Client: My target is a type II toxin-antitoxin system RelE/ParE family toxin from an unclassified Sphingomonas, possibly just one domain of it.

Target sequence: MRKLRLSAVASADLRDIRQHSKTIFGAKVALDYMNGFRSVFGLLRERPLAGTVEEGLGQEVRKFSYRSHAVYYRFEDDVIDVIRILHHAQNARAQIGARQ

Starting nanobody: QVQLQESGGGLVQAGGSLRLSCAASGHTGRINIMGWFRQAPGKEREFVGAIAWQLGDTSYADSVKDRFTISRDNAKNTVYLEMNNLKPEDTAVYYCAASESYYDDRGNEEDYDYWGQGTQVTVSS

In silico complex, binder last:
Amino acid sequence: MRKLRLSAVASADLRDIRQHSKTIFGAKVALDYMNGFRSVFGLLRERPLAGTVEEGLGQEVRKFSYRSHAVYYRFEDDVIDVIRILHHAQNARAQIGARQ
Amino acid sequence: QVQLQESGGGLVQAGGSLRLSCAASGHTGRINIMGWFRQAPGKEREFVGAIAWQLGDTSYADSVKDRFTISRDNAKNTVYLEMNNLKPEDTAVYYCAASESYYDDRGNEEDYDYWGQGTQVTVSS
């Protein structure tokens, strides 16, 4: 099975999503939502090209949507590097930067 | 650049309980998985259990399932192994390990980047 790594910022994104979900919807709903990210990460390890290429976000950045959020990642050398996990309302270009 | 320090090992009677701690320091933001392994005398090191740092989900070896519980304290960058209903077969040096990668299958020690020094657990009959 392929390695999947979360950047420090992506790990913080997950922590923030968990805390926000817990605060607004309660612990049970937050846990369920976070378990869905585990399923997404498993899918990406099996199908690393499942996300769509996002040309404006730098070299080989892919996006995979999950409910209200999107996982932004690269796939290189058989490793999936998760760059950010952003809410659909957030500006991905501003949050990730233009890496041309 | 991550250091791991185990504590809480010792001698306990069969049927007893013990709680191990693993404190992480350094660049702990790199950690995605924290795991526990153990090595009994004359045997290979074996997986005990692991926790995903941000998501909190756990996995366990079949031999310890329902007896051991892994939890975390994010504020202290610490992971705990709570061992209940201990058996003489649980006697081993217990190692904390950390991976910068996220895995669903967490039992492959080659996937772990950082290791603690180990703490001895001895379960007497």

How does this design sit?

Consultant: The structures and binding outcomes here are all computed, and none has been checked by experiment. Numbering runs sequentially along each chain, without an antibody scheme.

In the binder's CDR1, Asn32 hydrogen-bonds to target Ser11. In CDR2, Gln54 lies against target Leu14 and Arg15, Leu55 nestles among target Leu14, Met34, Arg38 and Phe41, and Asp57 touches target Arg38. In CDR3, Tyr102 and Tyr103 meet the target's strand residues Leu4 and Lys3, respectively, while Asp104 forms a salt bridge with target Arg45. Framework Arg72 sits near the similarly charged target Arg18.

Client: The first trial is Ser101Arg in CDR3, where the serine has no stable contact with the target. What happens?

Consultant: It brings a large predicted gain and becomes the incumbent, the design on which further substitutions build. Arg101 hydrogen-bonds to the backbone of target Leu6 and rests against target Ser7 and Ala8. Binder Asp105 also gains contact with target Lys3. The arginine's reach apparently outweighs any repulsion from nearby target Arg5.

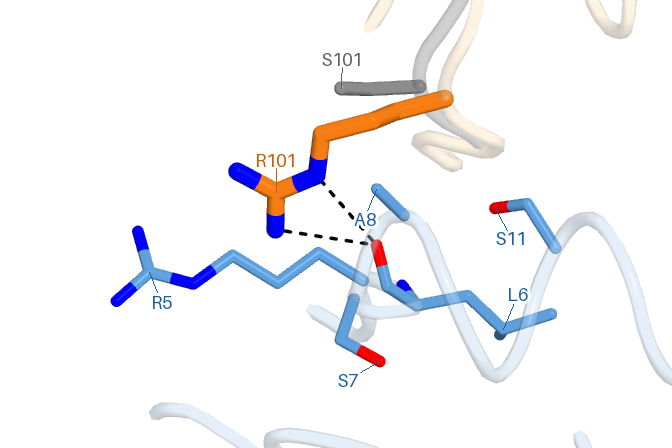
Ser101Arg, with the old binder laid onto the new pose, shows the old side chain in gray, the new in orange, and target Arg5, Leu6, Ser7 and Ala8 in blue. Here and below, any dashes link polar atoms that lie close in one sampled model; a bond that most other predictions lack is treated as absent in the text.

Client: What about Asn32Arg? That asparagine touches target Ser11.

Consultant: Predicted binding is much weaker, and no reliable pose emerges. A long, positive side chain may be hard to accommodate near target Arg15.

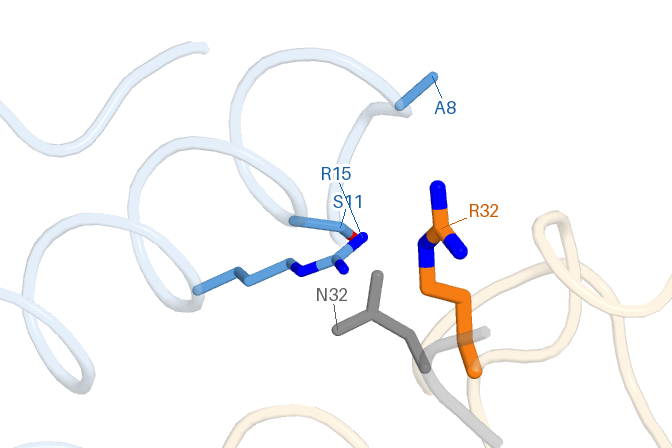
Asn32Arg is shown with target Ala8, Ser11 and Arg15.

Client: Suppose Asn32Glu comes with Tyr102Gln. Asn32 touches target Ser11, while Tyr102 lies against target Leu4, Leu6 and Phe41, its backbone hydrogen-bonding to Leu6 and Ser11.

Consultant: The pair is predicted to impair binding severely. The binder cannot be placed with confidence. Losing the aromatic ring from a hydrophobic patch is a plausible cause, but this trial cannot separate the two substitutions.

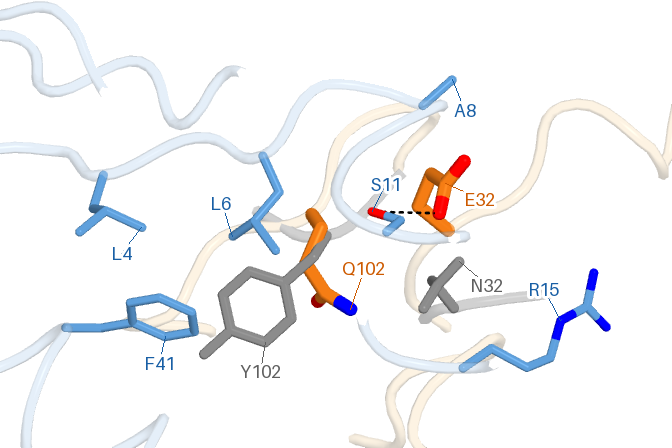
Asn32Glu and Tyr102Gln appear with target Leu4, Leu6, Ser11, Arg15 and Phe41.

Client: And Leu55Glu, at the CDR2 position surrounded by target Leu14, Met34, Arg38 and Phe41?

Consultant: That is a large predicted loss, with no dependable pose. Despite target Arg38, this site is mostly nonpolar, so burying a carboxylate there is probably costly.

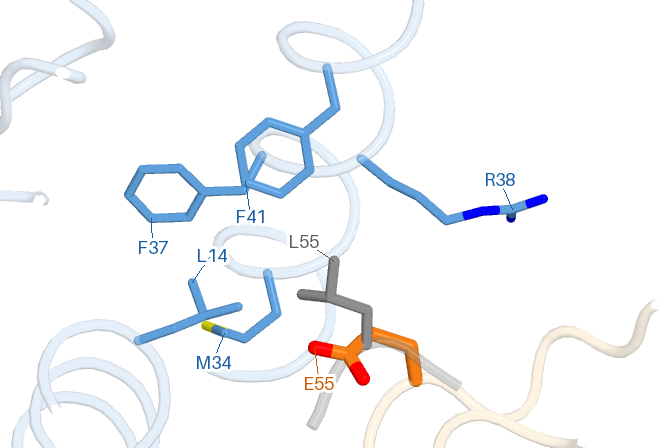
Leu55Glu is shown among target Leu14, Met34, Phe37, Arg38 and Phe41.

Client: How does Asp104Trp fare? The aspartate touches and hydrogen-bonds to target Leu4, besides its salt bridge with target Arg45.

Consultant: The modelled interaction gets stronger, and Trp104 joins Arg101 in the incumbent. It keeps the backbone-to-backbone bond with target Leu4 and spreads across Leu4, Arg38, Phe41, Gly42 and Arg45. Binder Asp105 leaves target Lys3 and takes over the Arg45 salt bridge, while binder Tyr102 loses contact with Leu4. The broad indole likely buries more surface while its neighbour preserves the charge pairing.

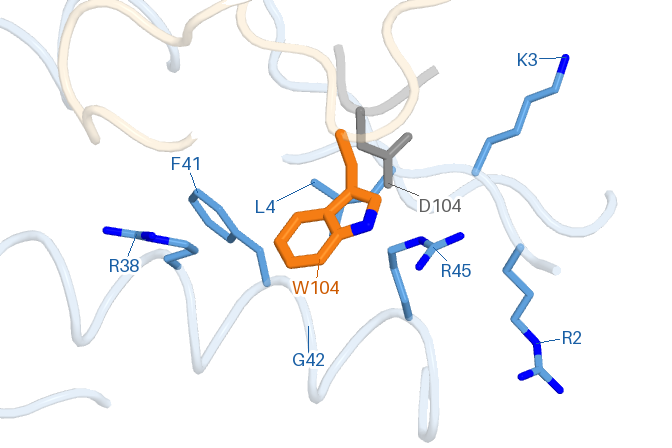
Asp104Trp appears with target Leu4, Arg38, Phe41, Gly42 and Arg45.

Client: Take Glu100Gln with Tyr102Gln. Glu100 only grazes target Ser11. Tyr102 now rests on target Leu6 and Phe41, with its backbone bonds as before.

Consultant: Together they are predicted to be very harmful, and the binding pose becomes uncertain. Tyr102Gln has appeared in both pairs so far, which casts suspicion on it without isolating it.

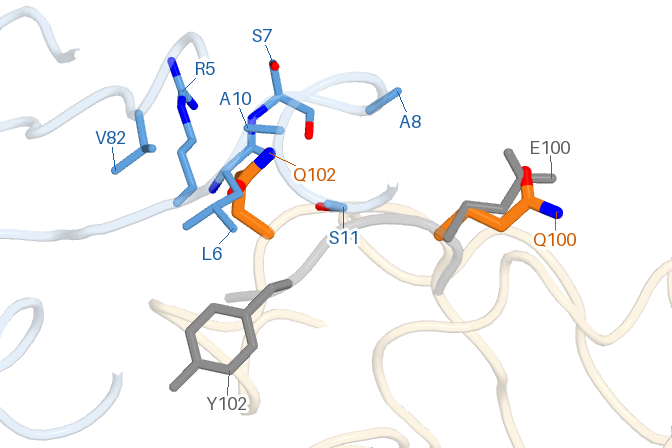
The Glu100Gln and Tyr102Gln variant is laid onto the earlier pose beside target Arg5, Leu6, Ser7 and Ser11.

Client: What of Asn32Gln with Leu55Ile? Asn32 now just brushes target Ser11 and Arg15, and Leu55 occupies its hydrophobic site.

Consultant: Predicted binding is about the same, so the incumbent stays. Gln32 touches target Ser11 and bonds to its backbone. Ile55 keeps the leucine's partners and adds target Phe37. Binder Asp57 gains a salt bridge to target Arg38, but Asp105 loses its own to target Arg45. These conservative substitutions may both be harmless, or their effects may cancel.

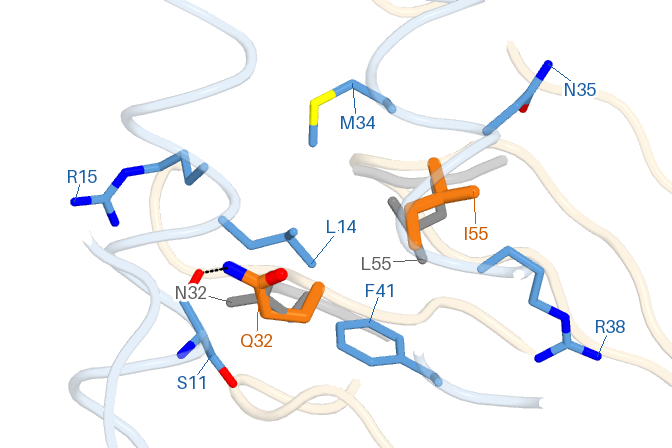
Asn32Gln and Leu55Ile are shown with target Ser11, Leu14, Met34, Arg38 and Phe41.

Client: And Leu55Pro, replacing that same leucine between target Leu14, Met34, Arg38 and Phe41?

Consultant: The modelled interaction gets far weaker, leaving no trustworthy pose. Proline is nonpolar, but it reaches less far and constrains the backbone, so it may underfill the site or distort CDR2.

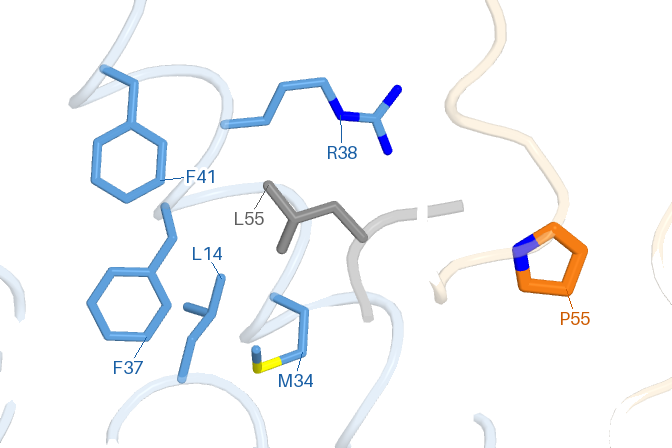
The Leu55Pro variant is laid onto the earlier pose among target Leu14, Met34, Arg38 and Phe41.

Client: What does Arg101Tyr do? The arginine bonds to the backbone of target Leu6, touches Ser7 and Ala8, and sits close to the target's positive Arg5.

Consultant: It produces a large predicted loss. Tyr101 leans on target Arg5 and gives up the arginine's other contacts. The pose shifts, and binder Gly29, Gln54 and Leu55 lose target Arg15, Arg18 and Met34, respectively. Relieving the like-charge pairing seems poor compensation for releasing the target's backbone.

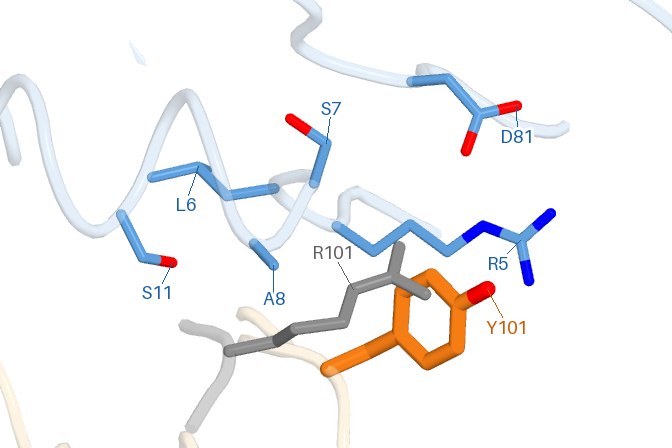
Arg101Tyr appears with target Arg5, Leu6, Ser7 and Ala8.

Client: How about Tyr102Thr alone, where the ring lies on target Leu6 and Phe41?

Consultant: It is predicted to impair binding greatly, and no convincing pose remains. This time the effect belongs to position 102. Threonine could in principle make the same backbone bonds, so the large aromatic side chain is probably what matters.

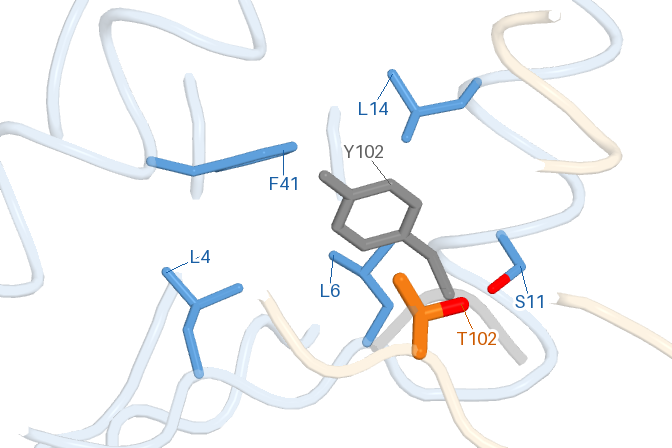
Tyr102Thr is shown with target Leu4, Leu6, Ser11, Leu14 and Phe41.

Client: Binder Asp105 has the salt bridge to target Arg45. What follows from Asp105Asn?

Consultant: Predicted binding is far weaker, without a reliable placement for the binder. Asparagine is nearly the same size but neutral, which suggests that the negative charge is important here.

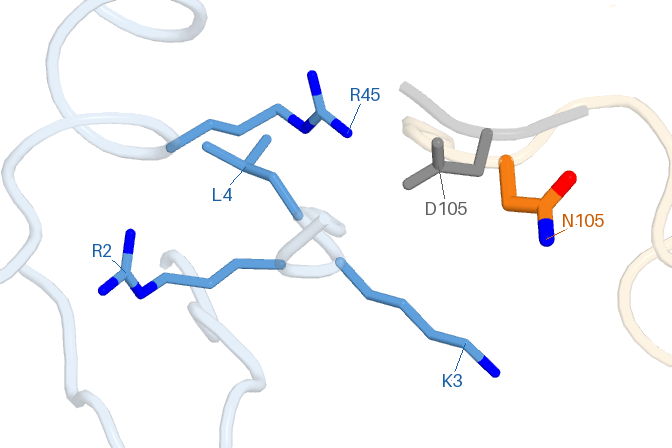
The Asp105Asn variant is laid onto the earlier pose near target Arg2, Lys3, Leu4 and Arg45.

Client: Consider Asp57Leu with Arg101Tyr. Asp57 touches target Arg38, and Arg101 holds the target stretch from Leu6 to Ala8.

Consultant: The predicted loss is large. In a shifted pose, Leu57 meets target Leu31, Asn35 and Arg38, while Tyr101 touches target Lys3 and Arg5 and hydrogen-bonds to the latter. Arg101Tyr alone already gives a large predicted loss, so this says little about Leu57.

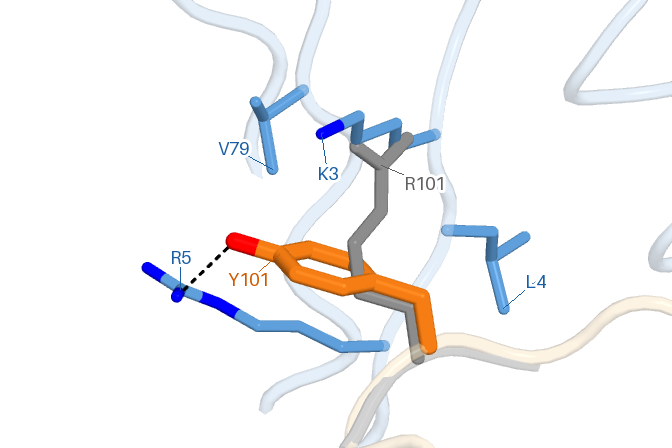
Arg101Tyr, with the old binder laid onto the new pose, appears with target Lys3, Leu4, Arg5 and Val79.

Client: What if the substitution beside that Leu6 to Ala8 stretch is Arg101Leu?

Consultant: The modelled interaction gets weaker, though less so than with tyrosine. Leu101 touches only target Ser7, and binder Tyr102 loses its bond to target Ser11. Salt bridges appear elsewhere, but they apparently cannot make up for a side chain unable to hydrogen-bond to target Leu6.

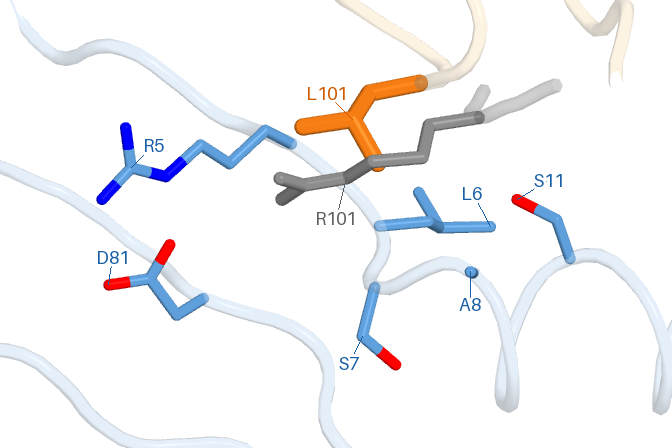
Arg101Leu is shown with target Arg5, Leu6, Ser7 and Ala8.

Client: And Arg101His, putting a polar ring in place of the arginine that bonds to target Leu6?

Consultant: That is predicted to be very harmful. His101 also touches just target Ser7, and binder Trp104 no longer lies against target Leu4. Of the residues tried at 101, only arginine bonds to the Leu6 backbone, probably because it combines length with hydrogen-bond donors.

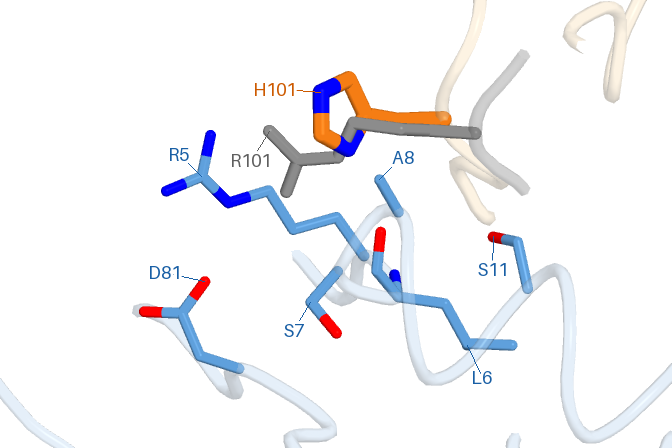
Arg101His appears with target Arg5, Leu6, Ser7 and Ala8.

Client: How does Asn32Gln do with Tyr102Ile? Asn32 lightly contacts target Ser11 and Arg15, and Tyr102 covers target Leu6 and Phe41.

Consultant: Predicted binding is much weaker, and the binder finds no clear position. Asn32Gln is tolerated alongside Leu55Ile, so Tyr102Ile is the likelier cause. If so, being hydrophobic is not enough at 102, and the ring's size or shape matters.

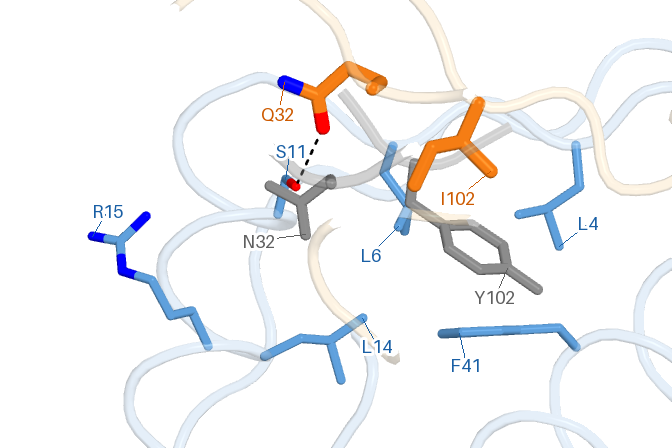
Asn32Gln and Tyr102Ile are shown with target Leu6, Ser11, Leu14, Arg15 and Phe41.

Client: In CDR1, what about Gly29Asp with Arg30Asp? The glycine's backbone hydrogen-bonds to target Arg15, which Arg30 scarcely contacts.

Consultant: The pair is predicted to improve binding, and both enter the incumbent alongside Arg101 and Trp104. Asp29 keeps the backbone bond, Asp30 forms a salt bridge with target Arg15, and binder Asp57 gains one with target Arg38. Swapping positive for negative charge beside Arg15 is a likely explanation, although neither substitution is tested alone.

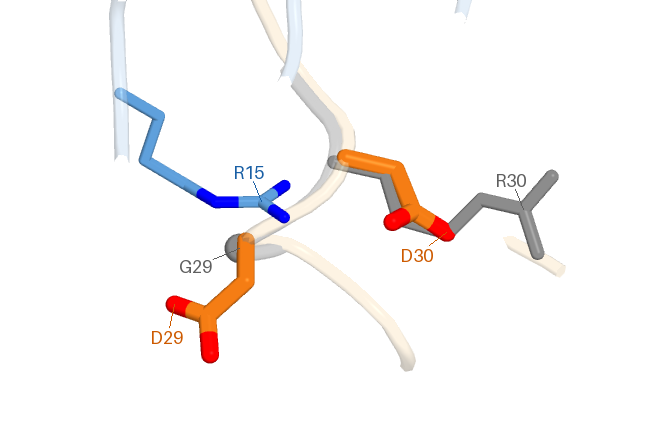
Gly29Asp and Arg30Asp appear with target Arg15.

Client: What comes of Gln54Met? This CDR2 glutamine lies along a target helix, against Leu14, Arg15 and Arg18.

Consultant: A large predicted loss follows. Met54 stays on both arginines but leaves target Leu14, and binder Asn32 no longer rests against target Ser11. A polar amide may suit this charged surface better than a thioether, though the contacts hardly explain so large an effect.

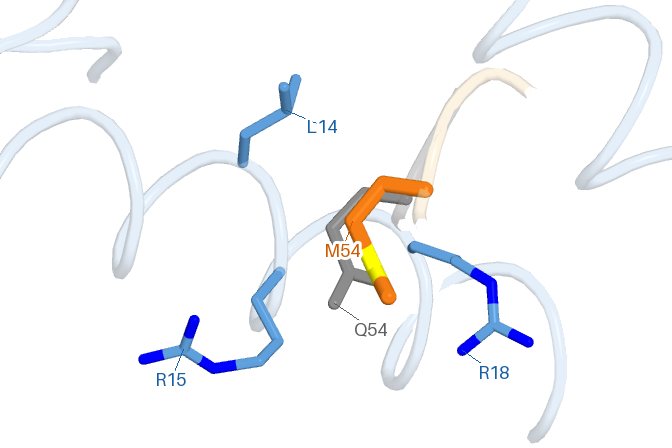
Gln54Met is shown with target Leu14, Arg15 and Arg18.

Client: And Gln54Met with Leu55Phe, changing both that glutamine and the leucine among target Leu14, Met34, Arg38 and Phe41?

Consultant: The modelled interaction gets far weaker. Position 54 trades target Arg18 for Met34, Phe55 misses target Arg38, and binder Arg101 comes away from target Ser7 and Ala8. Gln54Met alone could account for the loss, and since Met54 touches target Leu14 here, the missing amide seems a better explanation than that contact.

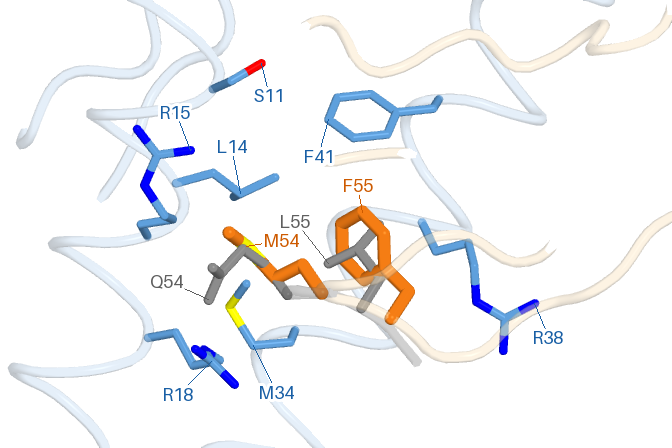
Gln54Met and Leu55Phe appear with target Leu14, Arg15, Arg18, Met34, Arg38 and Phe41.

Client: What does Leu55Phe do by itself, in that same hydrophobic site?

Consultant: It is predicted to be harmful, though less so than the pair. Phe55 keeps the leucine's partners and adds target Phe37, but binder Gln54 loses target Leu14, and Asn32 stops resting on target Ser11. The bulkier ring may nudge its neighbours out of place.

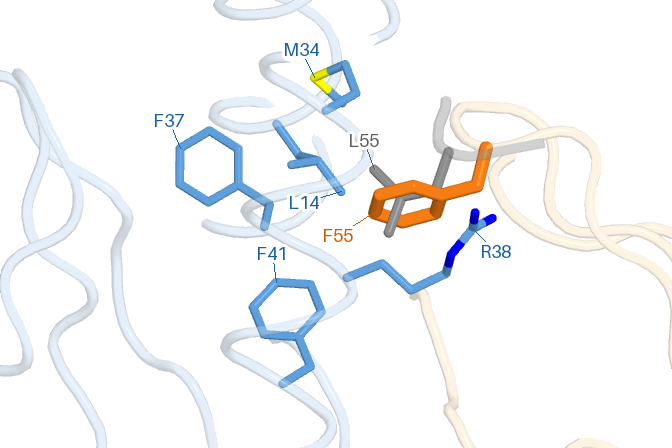
Leu55Phe is shown among target Leu14, Met34, Phe37, Arg38 and Phe41.

Client: Which design is best overall?

Consultant: It is the incumbent carrying Gly29Asp, Arg30Asp, Ser101Arg and Asp104Trp. Its predicted binding is far stronger than the starting design's, and its interface is modelled with confidence.

Final sequence: QVQLQESGGGLVQAGGSLRLSCAASGHTDDINIMGWFRQAPGKEREFVGAIAWQLGDTSYADSVKDRFTISRDNAKNTVYLEMNNLKPEDTAVYYCAASERYYWDRGNEEDYDYWGQGTQVTVSS

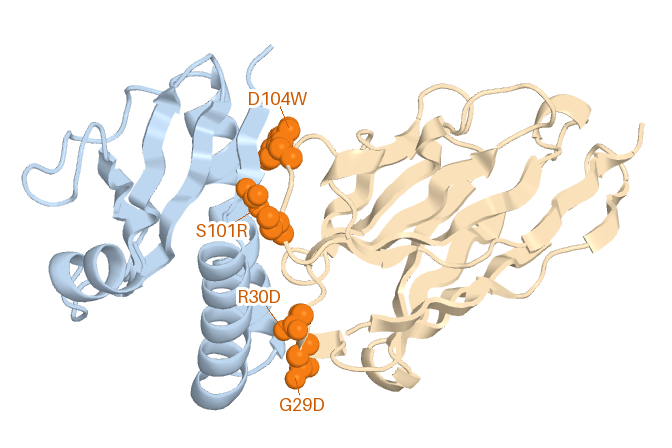
The whole final complex shows the target in pale blue and the binder in pale orange, with the side chains that differ from the start as orange spheres.

Client: So what does this target want from a binder?

Consultant: The predictions favor a CDR3 that bonds to the backbone of target Leu4 and Leu6 and covers the adjoining helical surface. That means arginine at 101 to reach target Leu6, tyrosine at 102 against target Leu6 and Phe41, a broad tryptophan at 104, and a negative charge at 105 beside target Arg45.

In CDR2 they favor glutamine at 54 and a medium-sized aliphatic residue at 55, leucine or perhaps isoleucine, among target Leu14, Met34 and Phe41. In CDR1 they favor the aspartate pair at 29 and 30 near target Arg15, and a neutral amide at 32.

They argue against arginine at 32, methionine at 54, and glutamate, proline or phenylalanine at 55. In CDR3, they discourage replacing Arg101 to relieve its like-charge contact, removing the ring at 102, or neutralizing Asp105.